Target, Effector-associated domain-containing protein from Nostocales: MKNIHLSGKQHQKLQEAFIDAFPNKFSLEEMLLVKLEKNLNVIVVGSDLKEIVFRLIQKAKSEGWLKDLVDAAHKSNPGI

Starting binder, a 77-residue minibinder: MLEEIKELGREYQKLIVGANKAIFEMLKIMFQLEAQEIIEELAGNPEERREAERLVREILSYFESLRRRYEEARKSQ

In silico complex, binder last:
């Protein structure tokens, strides 16, 4: 099976969407811990939200849980 | 191949219903990535690829119209 790469444009749009949905580090930390049982501070290094989200997406893609990350984001931001 | 893409579209349609704008954008990107994986694995020739890519664009266009209708309904309440 061939791997499909996340294009730079797609990565940028995903990053923008995550920052819109989770506008601070705490909201990301909460989502990751509650929905995925992951510790953001172990997963990525960064003090800037933009940098943190960029590295989070990159790590989730490379480790194969990007879909789980988006699903967790969806559950944390219900439009129900 | 086309059936797999349609089924994927139905799965994402369920998630998109009621999603806020940020989550909607995330879900569109995920649909595109998974659909491209299906196309890369299953398309046997350029014509099948073009047909599958057309279907993906049609589904995305449908998602946009669906999102707009739900957003307008939400504002009206």

Every structure and every binding effect described here is computed, not measured in an experiment.

**Mutant 1: I to N at position 23**

The substitution is I to N at position 23, in the binder's second helix, and the mutant is expected to be a weaker binder than the starting design, which is the first template. In the template, I23 lies against A73, H74 and N77 of the target. N23 hydrogen-bonds to H74 and to the backbone of N77, but its packing shrinks to H74 alone, and the binder's M30 loses its contact with L66. A likely reason is that the new hydrogen bonds do not repay the loss of nonpolar contact. The template stays unchanged.

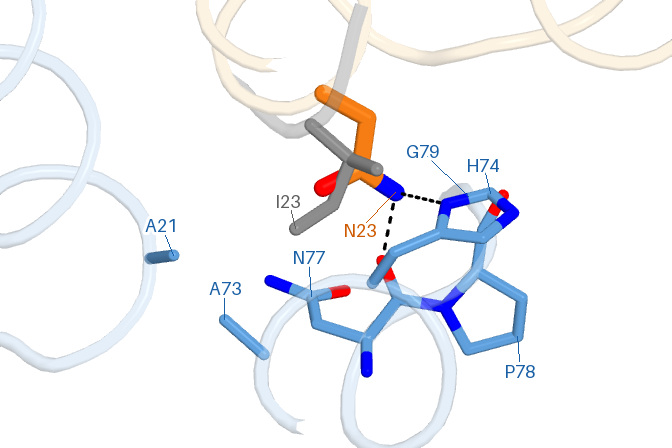
I23N, with the old side chain in gray, the new one in orange and target residues including A73, H74 and N77 in blue. In every panel, a dashed line is a polar contact in that particular model; some don't hold up in repeat predictions, and the text doesn't count them.

**Mutant 2: L to Y at position 15**

Here L becomes Y at position 15, in the binder's first helix, and the calculation sees almost no difference from the template. L15 packs against the target's H74, and its backbone also hydrogen-bonds to that residue. Y15 keeps the packing but not the backbone hydrogen bond, while the binder's R74 gains a contact with the target's I80. Perhaps an aromatic ring suits H74 about as well as a leucine does. The starting design remains the template.

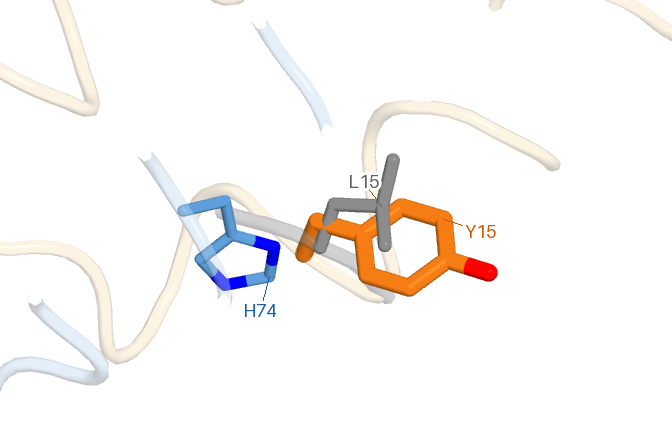
L15Y beside the target's H74.

**Mutant 3: I to M at position 23**

Position 23 changes again, this time from I to M, and the predicted effect is close to neutral. M23 touches the same three target residues as I23: A73, H74 and N77. Nearby, the binder's M26 gains contact with V70 and gives up A73. Set beside the asparagine at this position, the result suggests that nonpolar character matters more here than the exact shape of the side chain. The template is still the starting design.

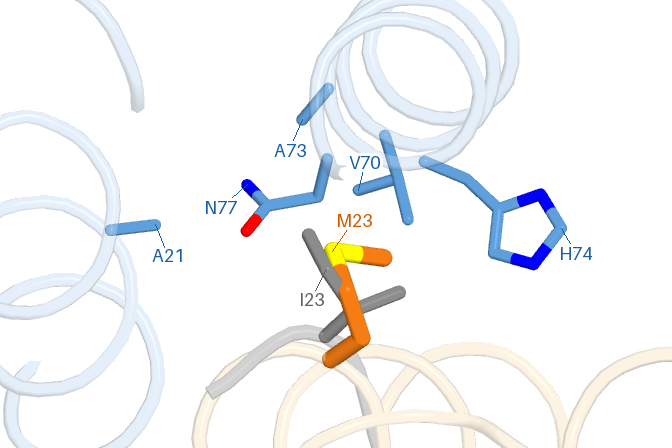
I23M, drawn with the target's V70, A73, H74 and N77 among its neighbors.

**Mutant 4: Y to N at position 12 and M to Y at position 26**

Two substitutions come together, Y to N at position 12 in the first helix and M to Y at position 26 in the second. The mutant is predicted to bind far more weakly. In the template, Y12 has only slight contact with the target's K67, whereas M26 sits among L14, A17, F18 and A73. The model cannot place the mutant reliably on the target, so there are no new contacts to compare. The bulky, rigid ring at position 26 may fit poorly among those residues, but this pair alone cannot separate the two changes. The template is kept.

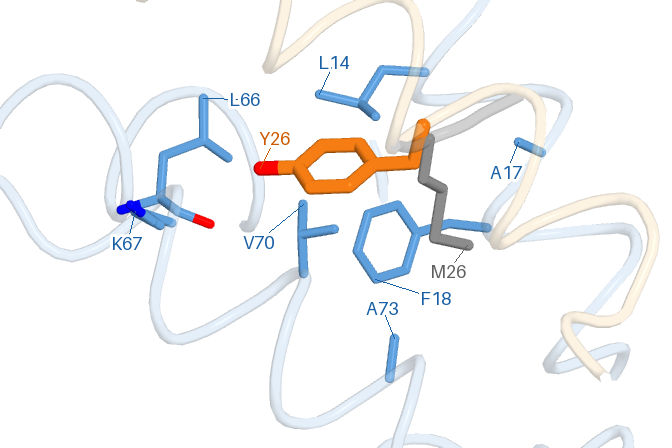
M26Y, laid onto the earlier design's pose, near the target's L14, A17, F18 and A73.

**Mutant 5: I to S at position 23 and I to H at position 29**

This mutant carries I to S at position 23 and I to H at position 29, both in the second helix, and the calculation strongly disfavors it. S23 hydrogen-bonds to H74 and to the backbone of N77 but loses the packing of I23. At position 29, isoleucine rests on the target's K13 and L14, while histidine holds no lasting contact. The binder's Q36 also loses I4, although N20 gains G79. Both substitutions replace nonpolar side chains with polar ones, which probably weakens the interface, but their shares cannot be told apart. The starting design carries on as the template.

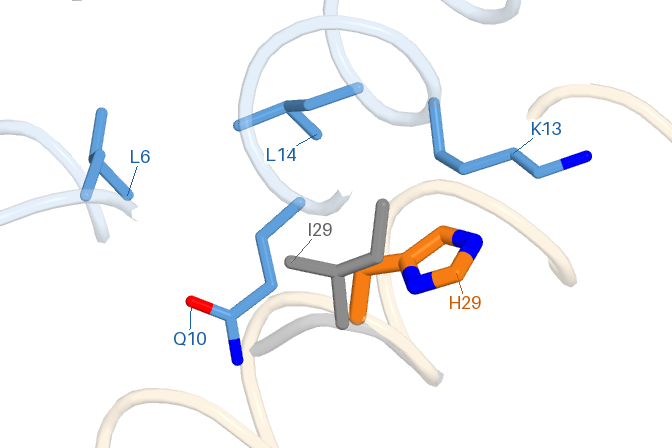
I29H, with the target's L6, Q10, K13 and L14.

**Mutant 6: M to H at position 30 and Q to G at position 32**

M becomes H at position 30 and Q becomes G at position 32, again in the second helix, and the modelled interface deteriorates severely. M30 packs against L66, K67 and V70 of the target, while Q32 only grazes Q10. With both changes, the model offers no dependable arrangement of the two proteins. Losing a flexible nonpolar side chain at position 30 is a plausible cause, though glycine can also loosen a helix, and the two effects are not separated. The template does not change.

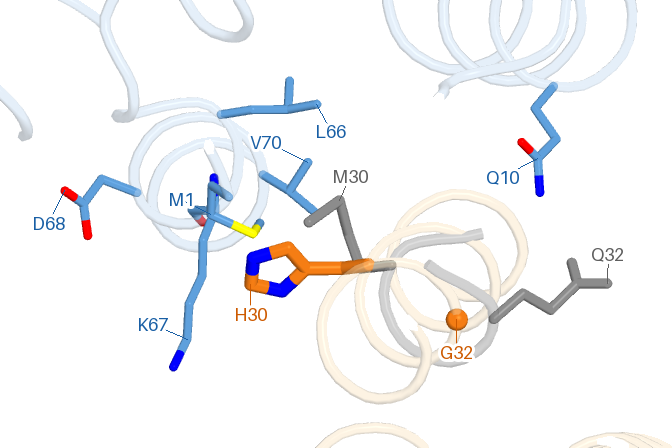
M30H and Q32G, with the target's Q10, L66, K67 and V70 among the residues drawn.

**Mutant 7: A to L at position 22 and E to M at position 40**

The substitutions are A to L at position 22, early in the second helix, and E to M at position 40, further along it. Together they are expected to make a much weaker binder. A22 is a small residue lying against D20 and A21 of the target, and E40 makes minor contact with I4. No trustworthy pose emerges for the mutant. Leucine may be too large for the space that alanine occupies, but the change at position 40 leaves this uncertain. The starting design is still the template.

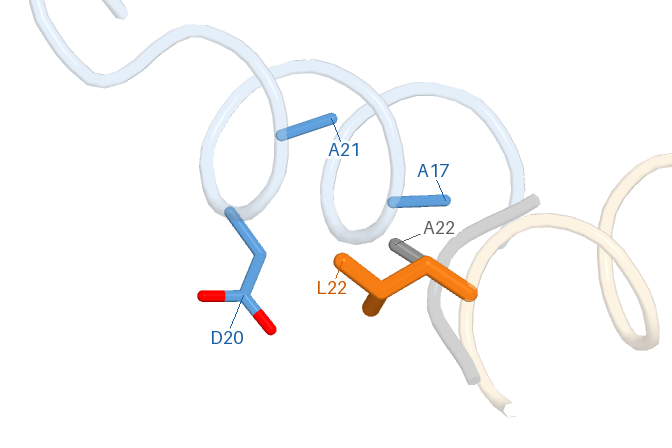
A22L, next to the target's A17, D20 and A21.

**Mutant 8: M to Y at position 26**

M to Y at position 26 now stands alone, and the mutant is again predicted to bind far more weakly than the template. Since position 12 is untouched, the tyrosine is enough by itself to cause a large predicted loss. Methionine packs against L14, A17, F18 and A73 of the target; with tyrosine, the model finds no pose it can support. The likeliest reading is that this site accepts a slim, flexible nonpolar side chain but not a bulky ring with a polar hydroxyl. The template stays.

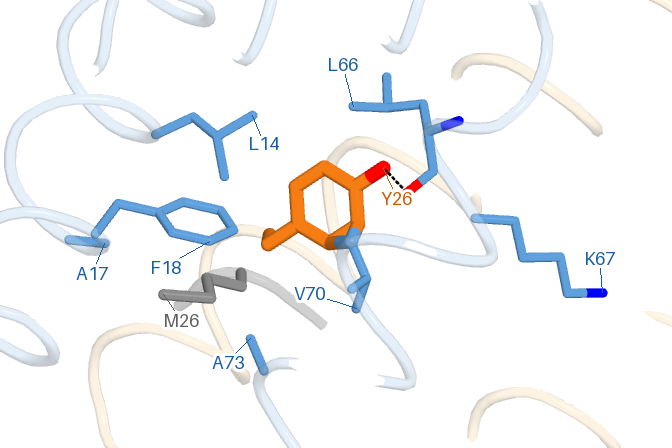
M26Y, with the target's L14, A17, F18, V70 and A73 among its neighbors.

**Mutant 9: A to V at position 19 and A to P at position 22**

A becomes V at position 19, in the loop before the second helix, and A becomes P at position 22, near that helix's start. The calculation favors this mutant, which becomes the new template. A19 has no lasting contact with the target, while V19 lightly meets H74 and G79. P22 keeps the contacts of A22 with D20 and A21 and adds A17. The extra nonpolar contact may help, and proline is often well tolerated in the first turn of a helix. Which substitution matters more is not yet clear.

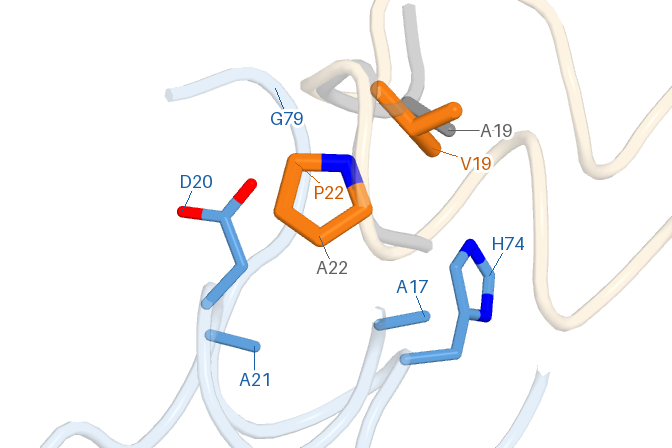
A19V and A22P, with the target's A17, D20, A21, H74 and G79.

**Mutant 10: V to A at position 19**

In the new template, V19 returns to A while P22 stays, and the predicted effect is negligible. The slight contacts with the target's H74 and G79 disappear, apparently at little cost. This points to the proline at position 22 as the main source of the previous gain, since that gain largely survives without the valine. The template keeps both V19 and P22.

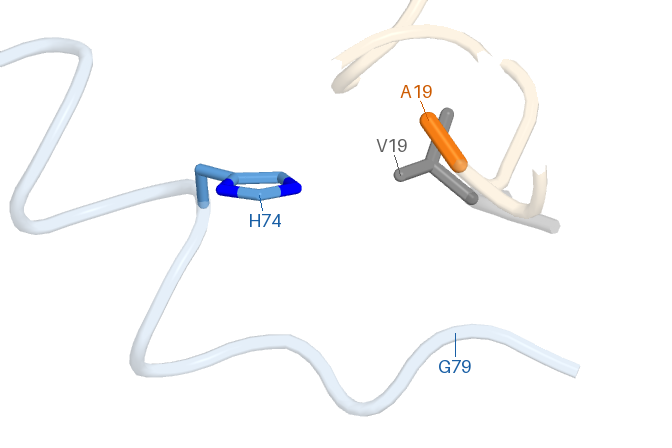
V19A, near the target's H74 and G79.

**Mutant 11: Q to E at position 32**

Q to E at position 32, in the second helix, leaves the computed binding about where it was. Q32 makes marginal contact with the target's Q10, and E32 forms a hydrogen bond with it. One added polar contact seems to bring little here, perhaps because both side chains also interact well with water. The template is unchanged.

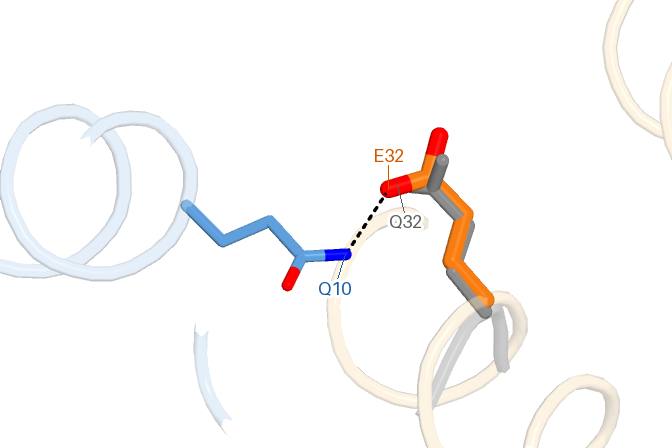
Q32E, facing the target's Q10.

**Mutant 12: N to Y at position 20 and E to W at position 34**

N becomes Y at position 20, in the loop, and E becomes W at position 34, in the second helix. The mutant is predicted to be a far weaker binder. In the template, N20 hydrogen-bonds to the target's N77, and E34 both packs against K67 and forms a salt bridge with it. The model settles on no reliable pose for the mutant. Tryptophan has no charge to pair with K67, which may contribute, but the blame cannot be divided between the two positions. The template remains in place.

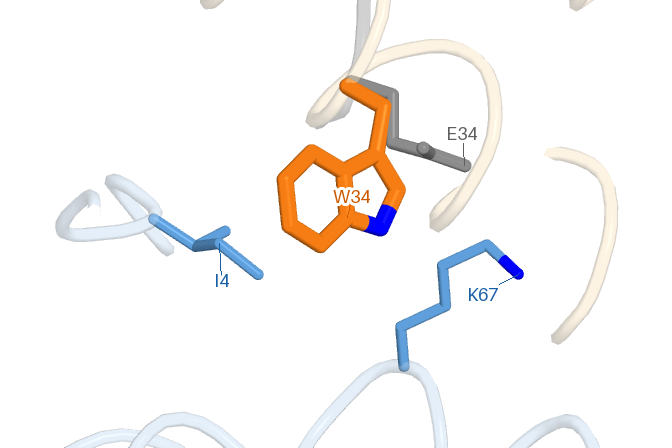
E34W, with the target's I4 and K67.

**Mutant 13: L to I at position 27 and L to A at position 33**

Both substitutions, L to I at position 27 and L to A at position 33, fall in the second helix, and the mutant ranks level with the template. I27 keeps a light touch on V70 but loses H74. A33 trades the packing of L33 on I4 and L6 for weak contacts with I4, H5, L6 and Q10. Elsewhere, the binder's E41 gains a salt bridge with the target's K2, and I23 loses N77. These small gains and losses may roughly cancel. The template is retained.

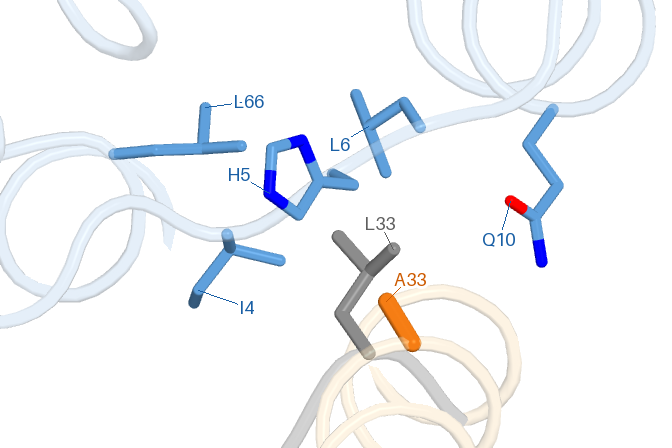
L33A, with the target's I4, H5, L6, Q10 and L66.

**Mutant 14: L to Q at position 33 and E to Y at position 41**

L to Q at position 33 is paired with E to Y at position 41, and the mutant is disfavored by the calculation. Q33 still packs against I4 and L6 of the target, as L33 does, and position 41 has no lasting contact before or after. The contacts therefore do not explain the loss. A polar side chain beside nonpolar I4 and L6 is one possible cause, but the tyrosine cannot be excluded. The template stands.

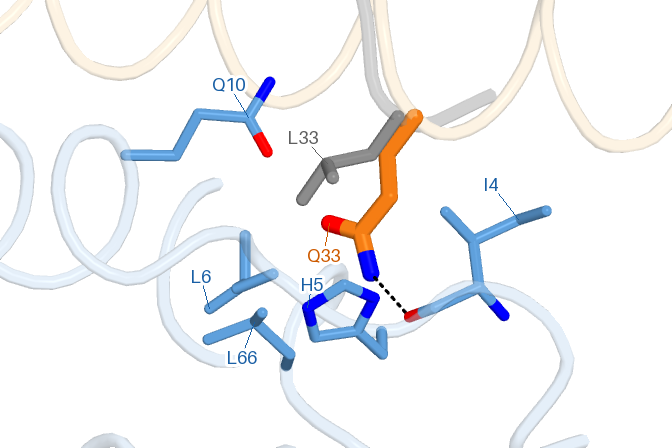
L33Q, with the target's I4, H5, L6, Q10 and L66.

**Mutant 15: L to R at position 27**

L becomes R at position 27, in the second helix, and the mutant is predicted to bind more tightly, so it replaces the template. L27 only brushes V70 and H74 of the target. R27 packs against both, hydrogen-bonds to H74 and forms a salt bridge with D71. The pairing of opposite charges probably accounts for much of the gain. V19 also now packs on H74 and M26 on V70, while the backbone hydrogen bond from L15 to H74 is lost.

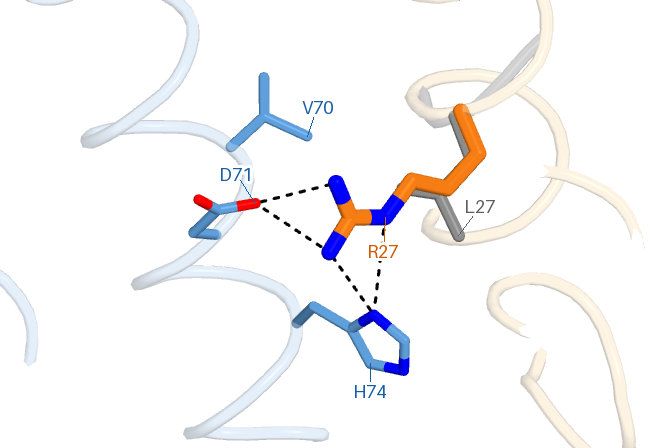
L27R, with the target's V70, D71 and H74.

**Mutant 16: P to S at position 22 and E to S at position 37**

The new template receives P to S at position 22 and E to S at position 37, and its expected binding hardly moves. S22 gives up A17 but still packs on D20 and A21 of the target, and it adds a hydrogen bond to D20. E37 loses its faint contacts with M1 and I4, and the binder's M26 loses V70. The new hydrogen bond may offset the lost contact at position 22. The template is kept.

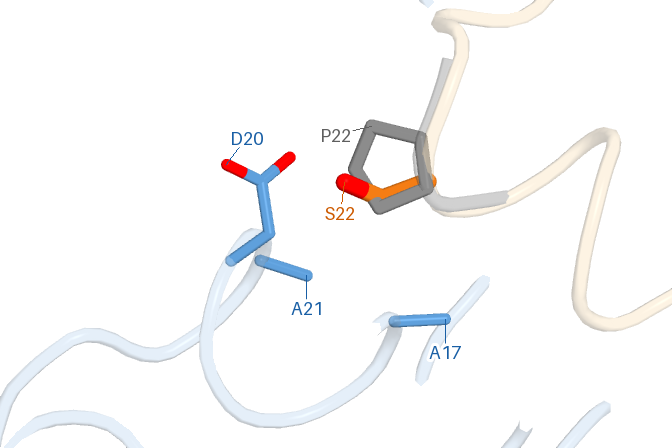
P22S, beside the target's A17, D20 and A21.

**The best design**

The best design overall is the template carrying V19, P22 and R27, and it is predicted to bind far more tightly than the starting design. Its sequence: MLEEIKELGREYQKLIVGVNKPIFEMRKIMFQLEAQEIIEELAGNPEERREAERLVREILSYFESLRRRYEEARKSQ

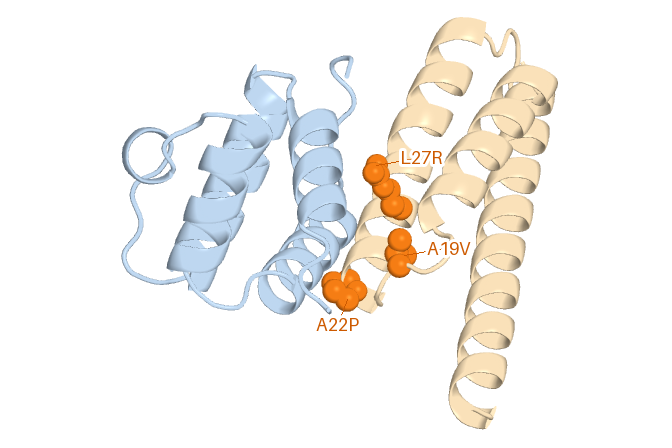
The whole complex, with the target in pale blue, the binder in pale orange and the side chains that differ from the starting design, V19, P22 and R27, as orange spheres.

**What this target wants from a binder**

The predictions favor a second helix with a nonpolar face and well-placed charges. Position 26 carries the clearest demand: methionine suits the site formed by L14, A17, F18 and A73, and tyrosine is best avoided. Position 23 favors a nonpolar side chain, isoleucine or methionine, against A73 and H74; asparagine is predicted to be worse, even with its hydrogen bonds. Nonpolar residues also look preferable at positions 29 and 30, though the histidines tried there came with other changes.

Charge helps where the target offers a partner. Arginine at position 27 is favored beside D71 and H74. Glutamate at position 34 pairs with K67 and seems worth keeping, although its replacement was never tested alone.

Position 22 appears to want a compact residue near D20 and A21. Proline is favored over alanine, and serine looks comparable, while leucine is doubtful. Position 33 may tolerate alanine, but glutamine is a risk; both results come from paired changes. Positions 15, 19 and 32 look more forgiving, so the predictions give less reason to focus on them.